# Nanobody substitutions against an ABM domain-containing protein

The target is an ABM domain-containing protein: MNALFATTPEPPYYAAIFTSQRHAGDQGYAAMADRMAELASQQPGYLGAESTRDAQGFGITVSYWVSEAAIHHWKQHAEHQIAQATGHTTWYEHFEVRIAKVERAYRKPA

The starting nanobody, numbered sequentially: QVQLQESGGGVVGPGGSLRLACAFSGRTSGILFMAWFRQTPGEERDFVAAIRLDNGYTSYGDFVEGRFTITRDNAKNTVNLQMNFLKPEDTADYYCAALVRPSPSKLEMYWGQGTQVTVSS

Predicted structure:
């Protein structure tokens, strides 16, 4: 498995789906995104994440968690960290968050 | 190849306390976090608490409301759940779980057999 794909256990588990449209320019985004990814990976309940963003700034990040409670704890922590570091909202024109339960999963056979 | 054994369940009155223990053995070097879940018949497992073994960070389900504390004892290869101020709605089977990464391409969840906690009025 290459670094692009999360390795998740057998379902059930939960997904937090963050879809966003960036403003042009970096404005510190890349560094903060790396820090947030590292902090997420240190949380109990974190199972992995997958992320991509196109050249026009439309991106999707999916993070995987053992429970909704783990997502709620992480969301509060992440919002606090971003607010303290940046005054937030300078990076996104728009974003949406969806919480889903993963009940079944499969992968391409080797 | 991680084996988990819960202990410490039992019957207590409302407001009482219990301390659950989960002993883990086998190939434990790959364990990322240990967790407790609970389940009542006919319902899905409910997340109680988790602790990362490398940094000691903890997470709790919302219903815990500060009443439970998860801790690790590295010398004994155990994780404990101190449960205080127990309520009848805490009655359930409590399961220990381990999230294990035995290689970069694998992530597996192992479960114990459970220990019953009953809070009787």
């Amino acid at each position: 498995m290459n670094a692009l794909f999360a390795t998740t256990p057998e379902p059930p588990y939960y997904a937090a789906i963050f879809t966003s449209q960036r403003h042009a320019g970096d404005q510190g985004y890349a560094a903060m995104a790396d820090r947030m990814a590292e902090l997420a990976s240190q949380q109990p309940g974190y199972l992995g994440a997958e992320s991509t963003r196109d050249a026009q700034g439309f991106g999707i990040t999916v993070s995987y968690w053992v429970s909704e409670a783990a997502i709620h704890h992480w969301k509060q922590h992440a919002e606090h960290q971003i607010a303290q570091a940046t005054g937030h909202t300078t990076w996104y024109e728009h974003f949406e968050v969806r919480i889903a339960k993963v009940e079944r999963a499969y992968r391409k056979p080797a | 190849q991680v084996q988990l054994q819960e202990s410490g369940g039992g019957v207590v009155g409302p407001g009482g306390s219990l301390r659950l223990a989960c002993a883990f053995s086998g190939r434990t070097s790959g364990i990322l976090f240990m967790a407790w879940f609970r389940q009542t018949p006919g319902e899905e497992r409910d997340f109680v608490a988790a602790i990362r073994l490398d940094n000691g960070y903890t997470s709790y389900g919302d219903f815990v409301e500060g009443r439970f504390t998860i801790t690790r004892d590295n010398a004994k290869n155990t994780v404990n759940l101190q449960m205080n101020f127990l309520k009848p709605e805490d009655t359930a089977d409590y399961y220990c779980a381990a999230l294990v990464r035995p290689s970069p391409s694998k992530l597996e969840m192992y479960w114990g057999q459970g220990t019953q906690v009953t809070v009787s009025s």

All structures and outcomes here come from comparing computed predictions, not from measurement.

## Methionine in place of Ser59

Problem: What does a longer, nonpolar side chain do in CDR2?

Solution: It is predicted to improve binding and becomes the parent, the design to beat. Serine meets target Pro44; methionine also reaches helical Ala69 and Ala70, probably burying more nonpolar surface.

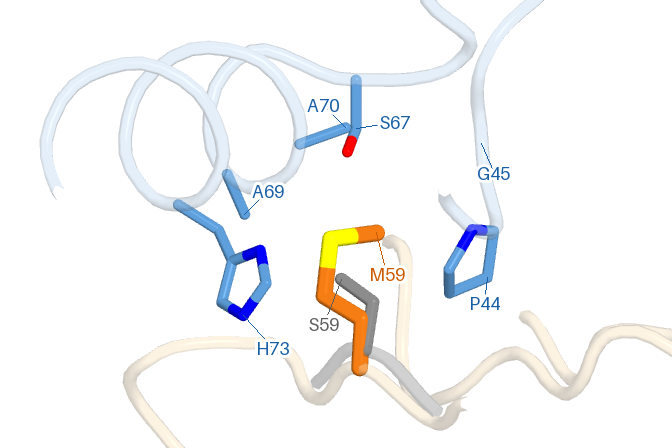
Methionine (orange) in place of Ser59 (gray), with target Pro44, Ala69 and Ala70 (blue). These views use one predicted model apiece and draw its polar contacts as dashes; the text counts only contacts that most of the models share.

## Aspartate in place of Arg101, valine in place of Leu107

Problem: How does CDR3 take a reversed charge and a shorter side chain?

Solution: The variant falls far behind in the prediction, with no reliable placement. The parent's Leu107 lies against target Thr7, Thr8, Pro9 and Leu47, while its Arg101 only grazes Thr7. Either substitution could be responsible.

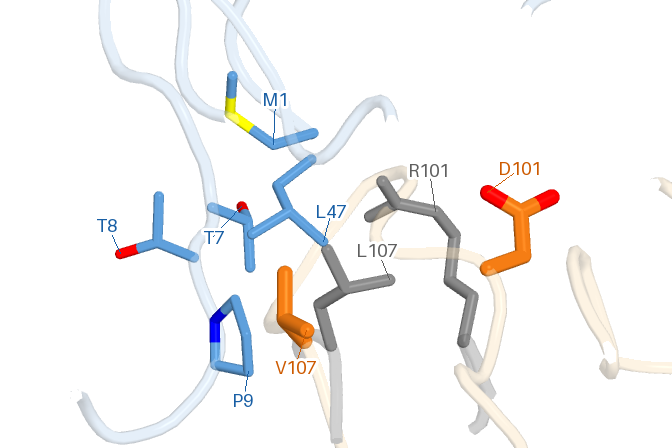
Binder Asp101 and Val107 overlaid on the parent's pose, with target Thr7, Pro9 and Leu47.

## Tryptophan in place of Tyr57, serine in place of Thr58

Problem: Does CDR2 benefit from a larger ring with a smaller neighbor?

Solution: The pair outperforms in silico and is kept. The ring trades target Pro44 for Leu39 and Gln43 while retaining Gln42, perhaps covering the helix end better. Binder position 58 stays peripheral, and Arg52 loses a hydrogen bond to the target's Gln42 backbone.

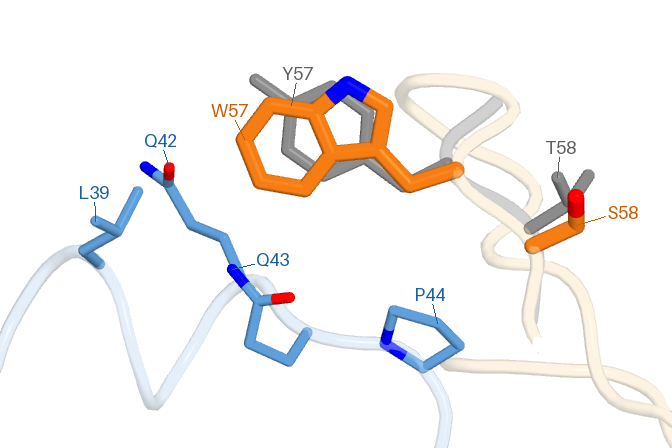
The binder's new Trp57 and Ser58, with target Leu39, Gln42 and Gln43.

## Arginine in place of Trp57

Problem: What if that ring becomes a flexible, charged chain?

Solution: This is expected to hurt greatly, so tryptophan stays. No dependable pose emerges, suggesting that target Leu39, Gln42 and Gln43 favor a broad aromatic face.

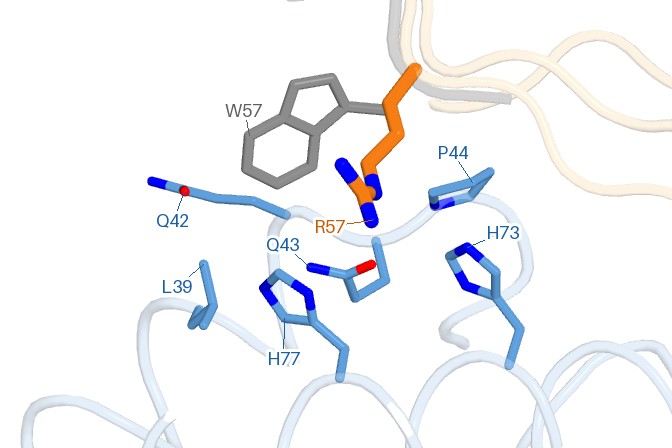
Arginine in place of Trp57, overlaid on the parent's pose, with target Leu39 and Gln42.

## Valine in place of Met34, leucine in place of Pro102

Problem: What follows from these nonpolar exchanges in CDR1 and CDR3?

Solution: They are computed to be favorable and carry forward. Neither position steadily touches the target before or after, and binder Leu107 loses target Thr8, Pro9 and Leu47. The contacts do not explain the gain.

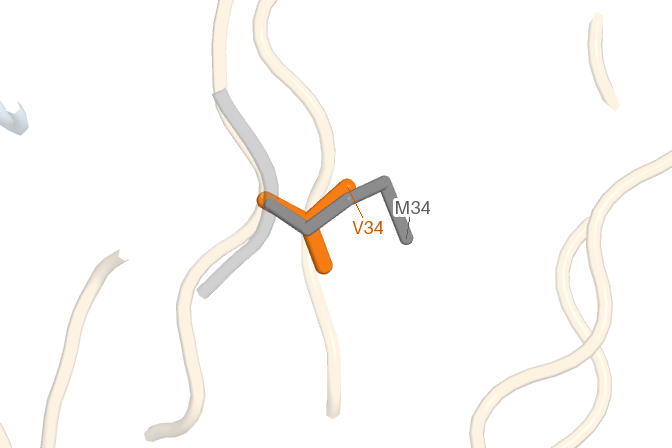
Valine in place of Met34, with no target residue near enough to draw.

## Tyrosine in place of Arg52, glutamine in place of Asn55

Problem: Do different polar groups suit CDR2?

Solution: They are predicted to impair binding severely, leaving the pose uncertain. The parent's Arg52 and Asn55 hydrogen-bond to the target backbone at Ser41 and Gln42, respectively, and such bonds probably demand a particular reach.

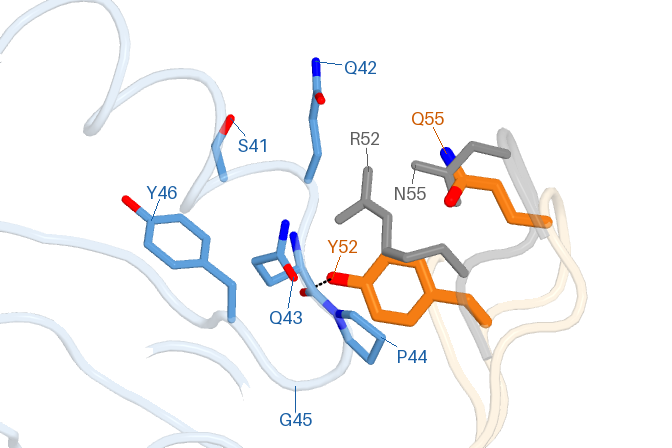
The binder's new Tyr52 and Gln55, with target Ser41 through Tyr46.

## Threonine in place of Phe33, valine in place of Leu99

Problem: What happens when side chains shrink in CDR1 and CDR3?

Solution: The prediction is essentially unchanged, and the parent stays. Phenylalanine's packing against target Gly45, Leu47 and Val66 disappears, and valine keeps Leu47 but loses Pro9. Possibly compensating, binder Arg101 hydrogen-bonds to target Thr7 and binder Leu107 regains Leu47.

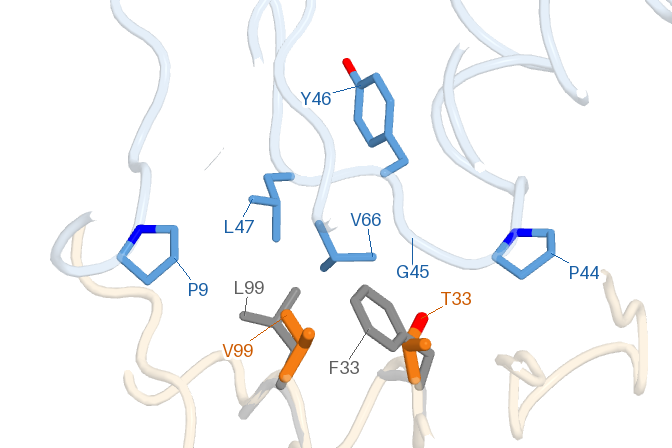
The binder's new Thr33 and Val99, with target Pro9, Gly45 and Leu47.

## Asparagine in place of Arg52, phenylalanine in place of Leu99

Problem: How does a short CDR2 amide fare alongside a CDR3 ring?

Solution: The variant underperforms in silico. Asparagine bonds to the target backbone at Gln42 instead of Ser41 and loses packing against Gln42 and Gln43. That may outweigh phenylalanine's added contact with target Val66.

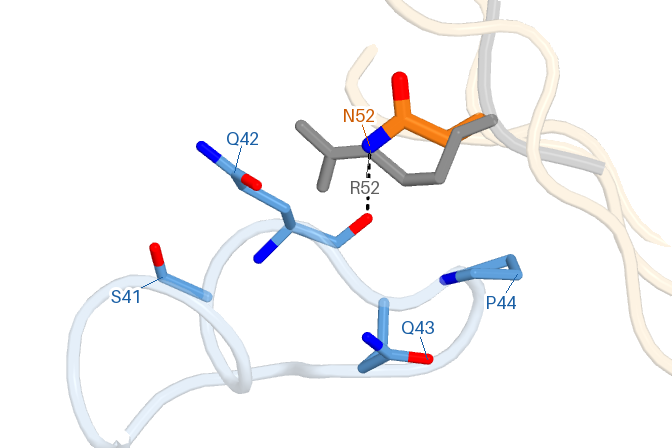
Asparagine in place of Arg52, with target Ser41 through Pro44.

## Glutamine in place of Phe33, aspartate in place of Met59

Problem: What if these nonpolar positions turn polar?

Solution: The exchange is computed to be unfavorable. Glutamine hydrogen-bonds to the target backbone at Gly45 and Tyr46, and aspartate to His73, but their predecessors' packing against Leu47, Val66, Ala69 and Ala70 is lost. The new bonds may not repay the cost of shedding water.

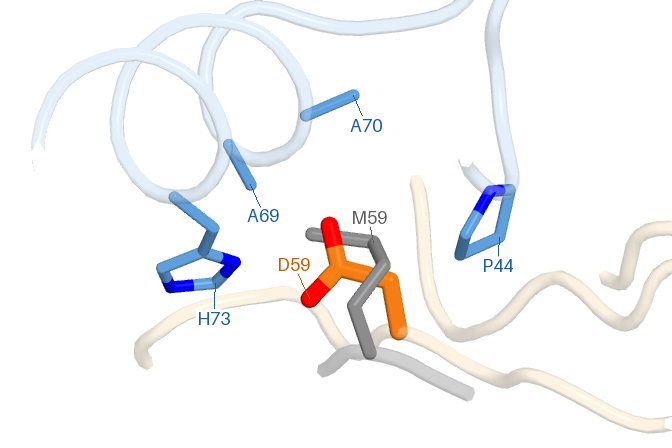
Aspartate in place of Met59, with target Pro44, Ala69, Ala70 and His73.

## Valine in place of Phe33, arginine in place of Leu107

Problem: Does less bulk in CDR1 combine well with a charge in CDR3?

Solution: The pair comes out far behind in the prediction, without a credible pose. Removing the ring from target Gly45, Leu47 and Val66 may be costly, though the substitution beside target Thr7 prevents a clean attribution.

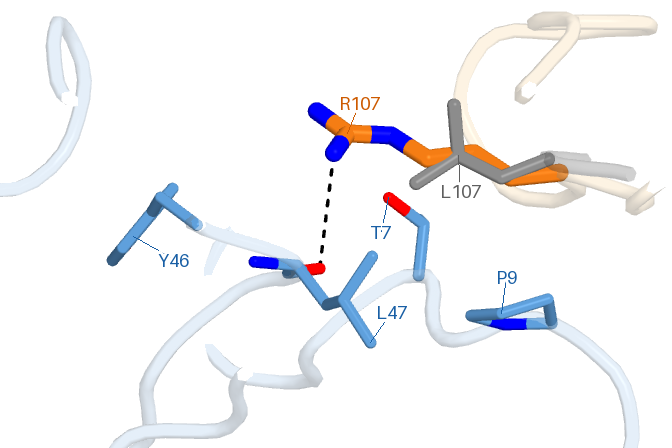
Arginine in place of Leu107, with target Thr7, Pro9 and Leu47.

## Leucine in place of Trp57, serine in place of Pro104

Problem: What comes of removing a ring from both CDR2 and CDR3?

Solution: Predicted binding is sharply impaired, and placement becomes unreliable. Proline only brushes target Thr7, so losing tryptophan's cover over Leu39, Gln42 and Gln43 seems the likelier cause, although a looser CDR3 could contribute.

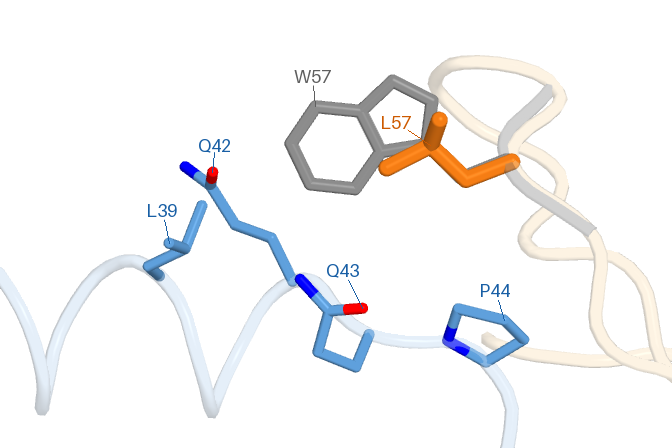
Leucine in place of Trp57, overlaid on the parent's pose, with target Leu39 and Gln43.

## Tyrosine in place of Phe33, arginine in place of Asn55

Problem: How are a CDR1 hydroxyl and a CDR2 charge received?

Solution: They are expected to hurt badly, and no trustworthy pose results. The hydroxyl may fit poorly near target Gly45 and Leu47, or arginine may forfeit asparagine's bond to the Gln42 backbone.

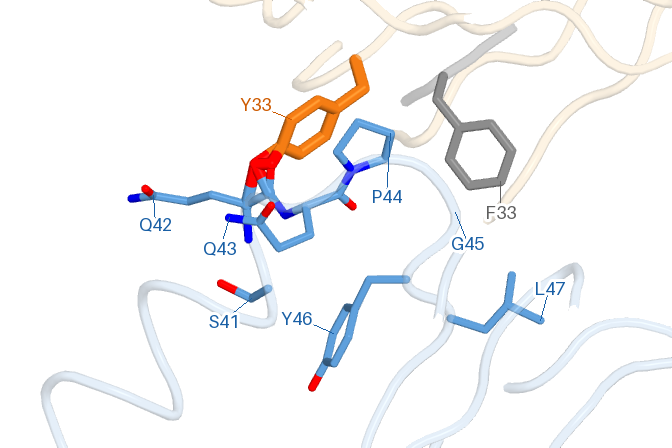
Tyrosine in place of Phe33, with target Ser41 through Leu47.

## Alanine in place of Leu99, arginine in place of Leu107

Problem: What if one CDR3 leucine shrinks while the other becomes long and charged?

Solution: This variant comes out ahead in the prediction and becomes the parent. Where leucine meets only target Thr7, arginine hydrogen-bonds to Thr7 and the backbones of Ala6 and Leu47, pairs main chains with Thr7, and rests against Leu47. Alanine largely withdraws from target Pro9 and Leu47, perhaps making room, and binder Met109 picks up Pro9.

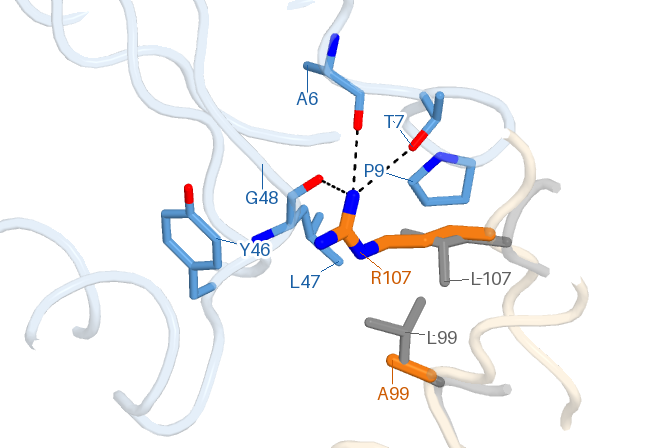
The binder's new Ala99 and Arg107, with target Ala6, Thr7 and Leu47.

## Threonine in place of Ile51, proline in place of Ser58

Problem: Does CDR2 gain from a polar residue and a backbone constraint?

Solution: The pair is computed to be strongly unfavorable. Both positions merely skim the target before and after, so contacts offer no explanation. The binder's own fold may be disturbed.

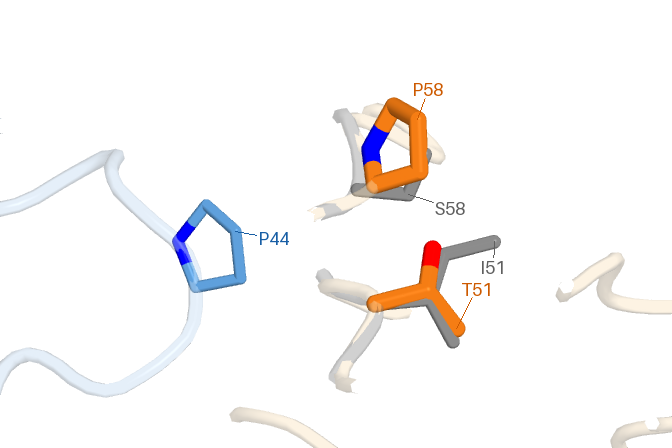
The binder's new Thr51 and Pro58, with target Pro44.

## Tryptophan in place of Phe33, alanine in place of Met59

Problem: What happens when bulk shifts from CDR2 to CDR1?

Solution: In silico, the variant underperforms by a wide margin. Tryptophan adds target Pro44 and a bond to the Tyr46 backbone, but alanine abandons Pro44, Ala69 and Ala70, keeping only His73. Binder Arg52 and Arg107 also lose some packing, so both a gap and crowding are plausible.

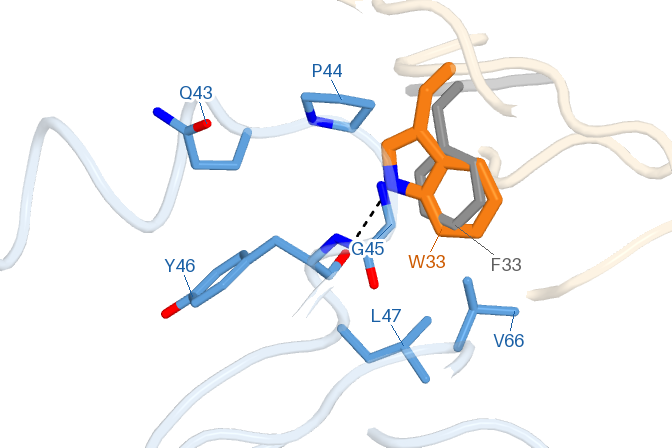
Tryptophan in place of Phe33, with target Pro44, Tyr46 and Val66.

## Threonine in place of Asn55, arginine in place of Ser105

Problem: How does a compact CDR2 residue fare with longer reach in CDR3?

Solution: The combination is expected to hurt and is dropped. Arginine gains contacts with target Asn2, Ala3 and Thr7, but threonine misses the target's Gln42 backbone and binder Arg107 loses its bond to Leu47. Those hydrogen bonds may matter more.

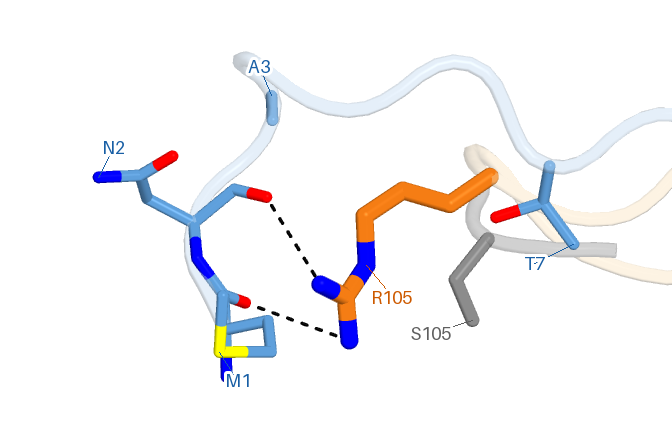
Arginine in place of Ser105, with target Asn2, Ala3 and Thr7.

## What the target wants

The best design, far ahead of the start in the prediction: QVQLQESGGGVVGPGGSLRLACAFSGRTSGILFVAWFRQTPGEERDFVAAIRLDNGWSMYGDFVEGRFTITRDNAKNTVNLQMNFLKPEDTADYYCAAAVRLSPSKREMYWGQGTQVTVSS

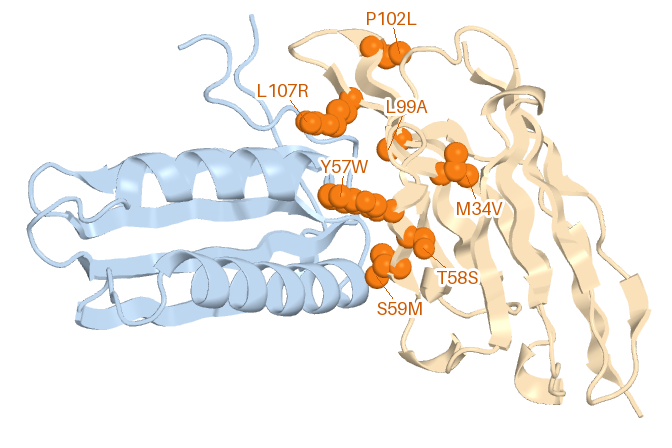
The final complex, with the target pale blue, the binder pale orange and substituted side chains as orange spheres.

This binder carries forward Val34, Trp57, Ser58, Met59, Ala99, Leu102 and Arg107. Most arrive in pairs, so individual credit is uncertain.

The predictions favor a broad aromatic at binder position 57 against target Leu39, Gln42 and Gln43, and a long nonpolar chain at 59 across Pro44, Ala69, Ala70 and His73. Binder Phe33, with framework Phe37 and Phe47, surrounds target Val66, while framework Glu44 forms a salt bridge with target Lys101.

They also favor hydrogen-bond donors that reach the target backbone: binder Arg52, Asn55 and Arg107, the last alongside a small residue at 99. They argue against variants that remove the aromatic at 57, shorten 59, replace 52 or 55, or pair Thr51 with Pro58. No variant replacing Phe33 comes out ahead, even when it adds hydrogen bonds.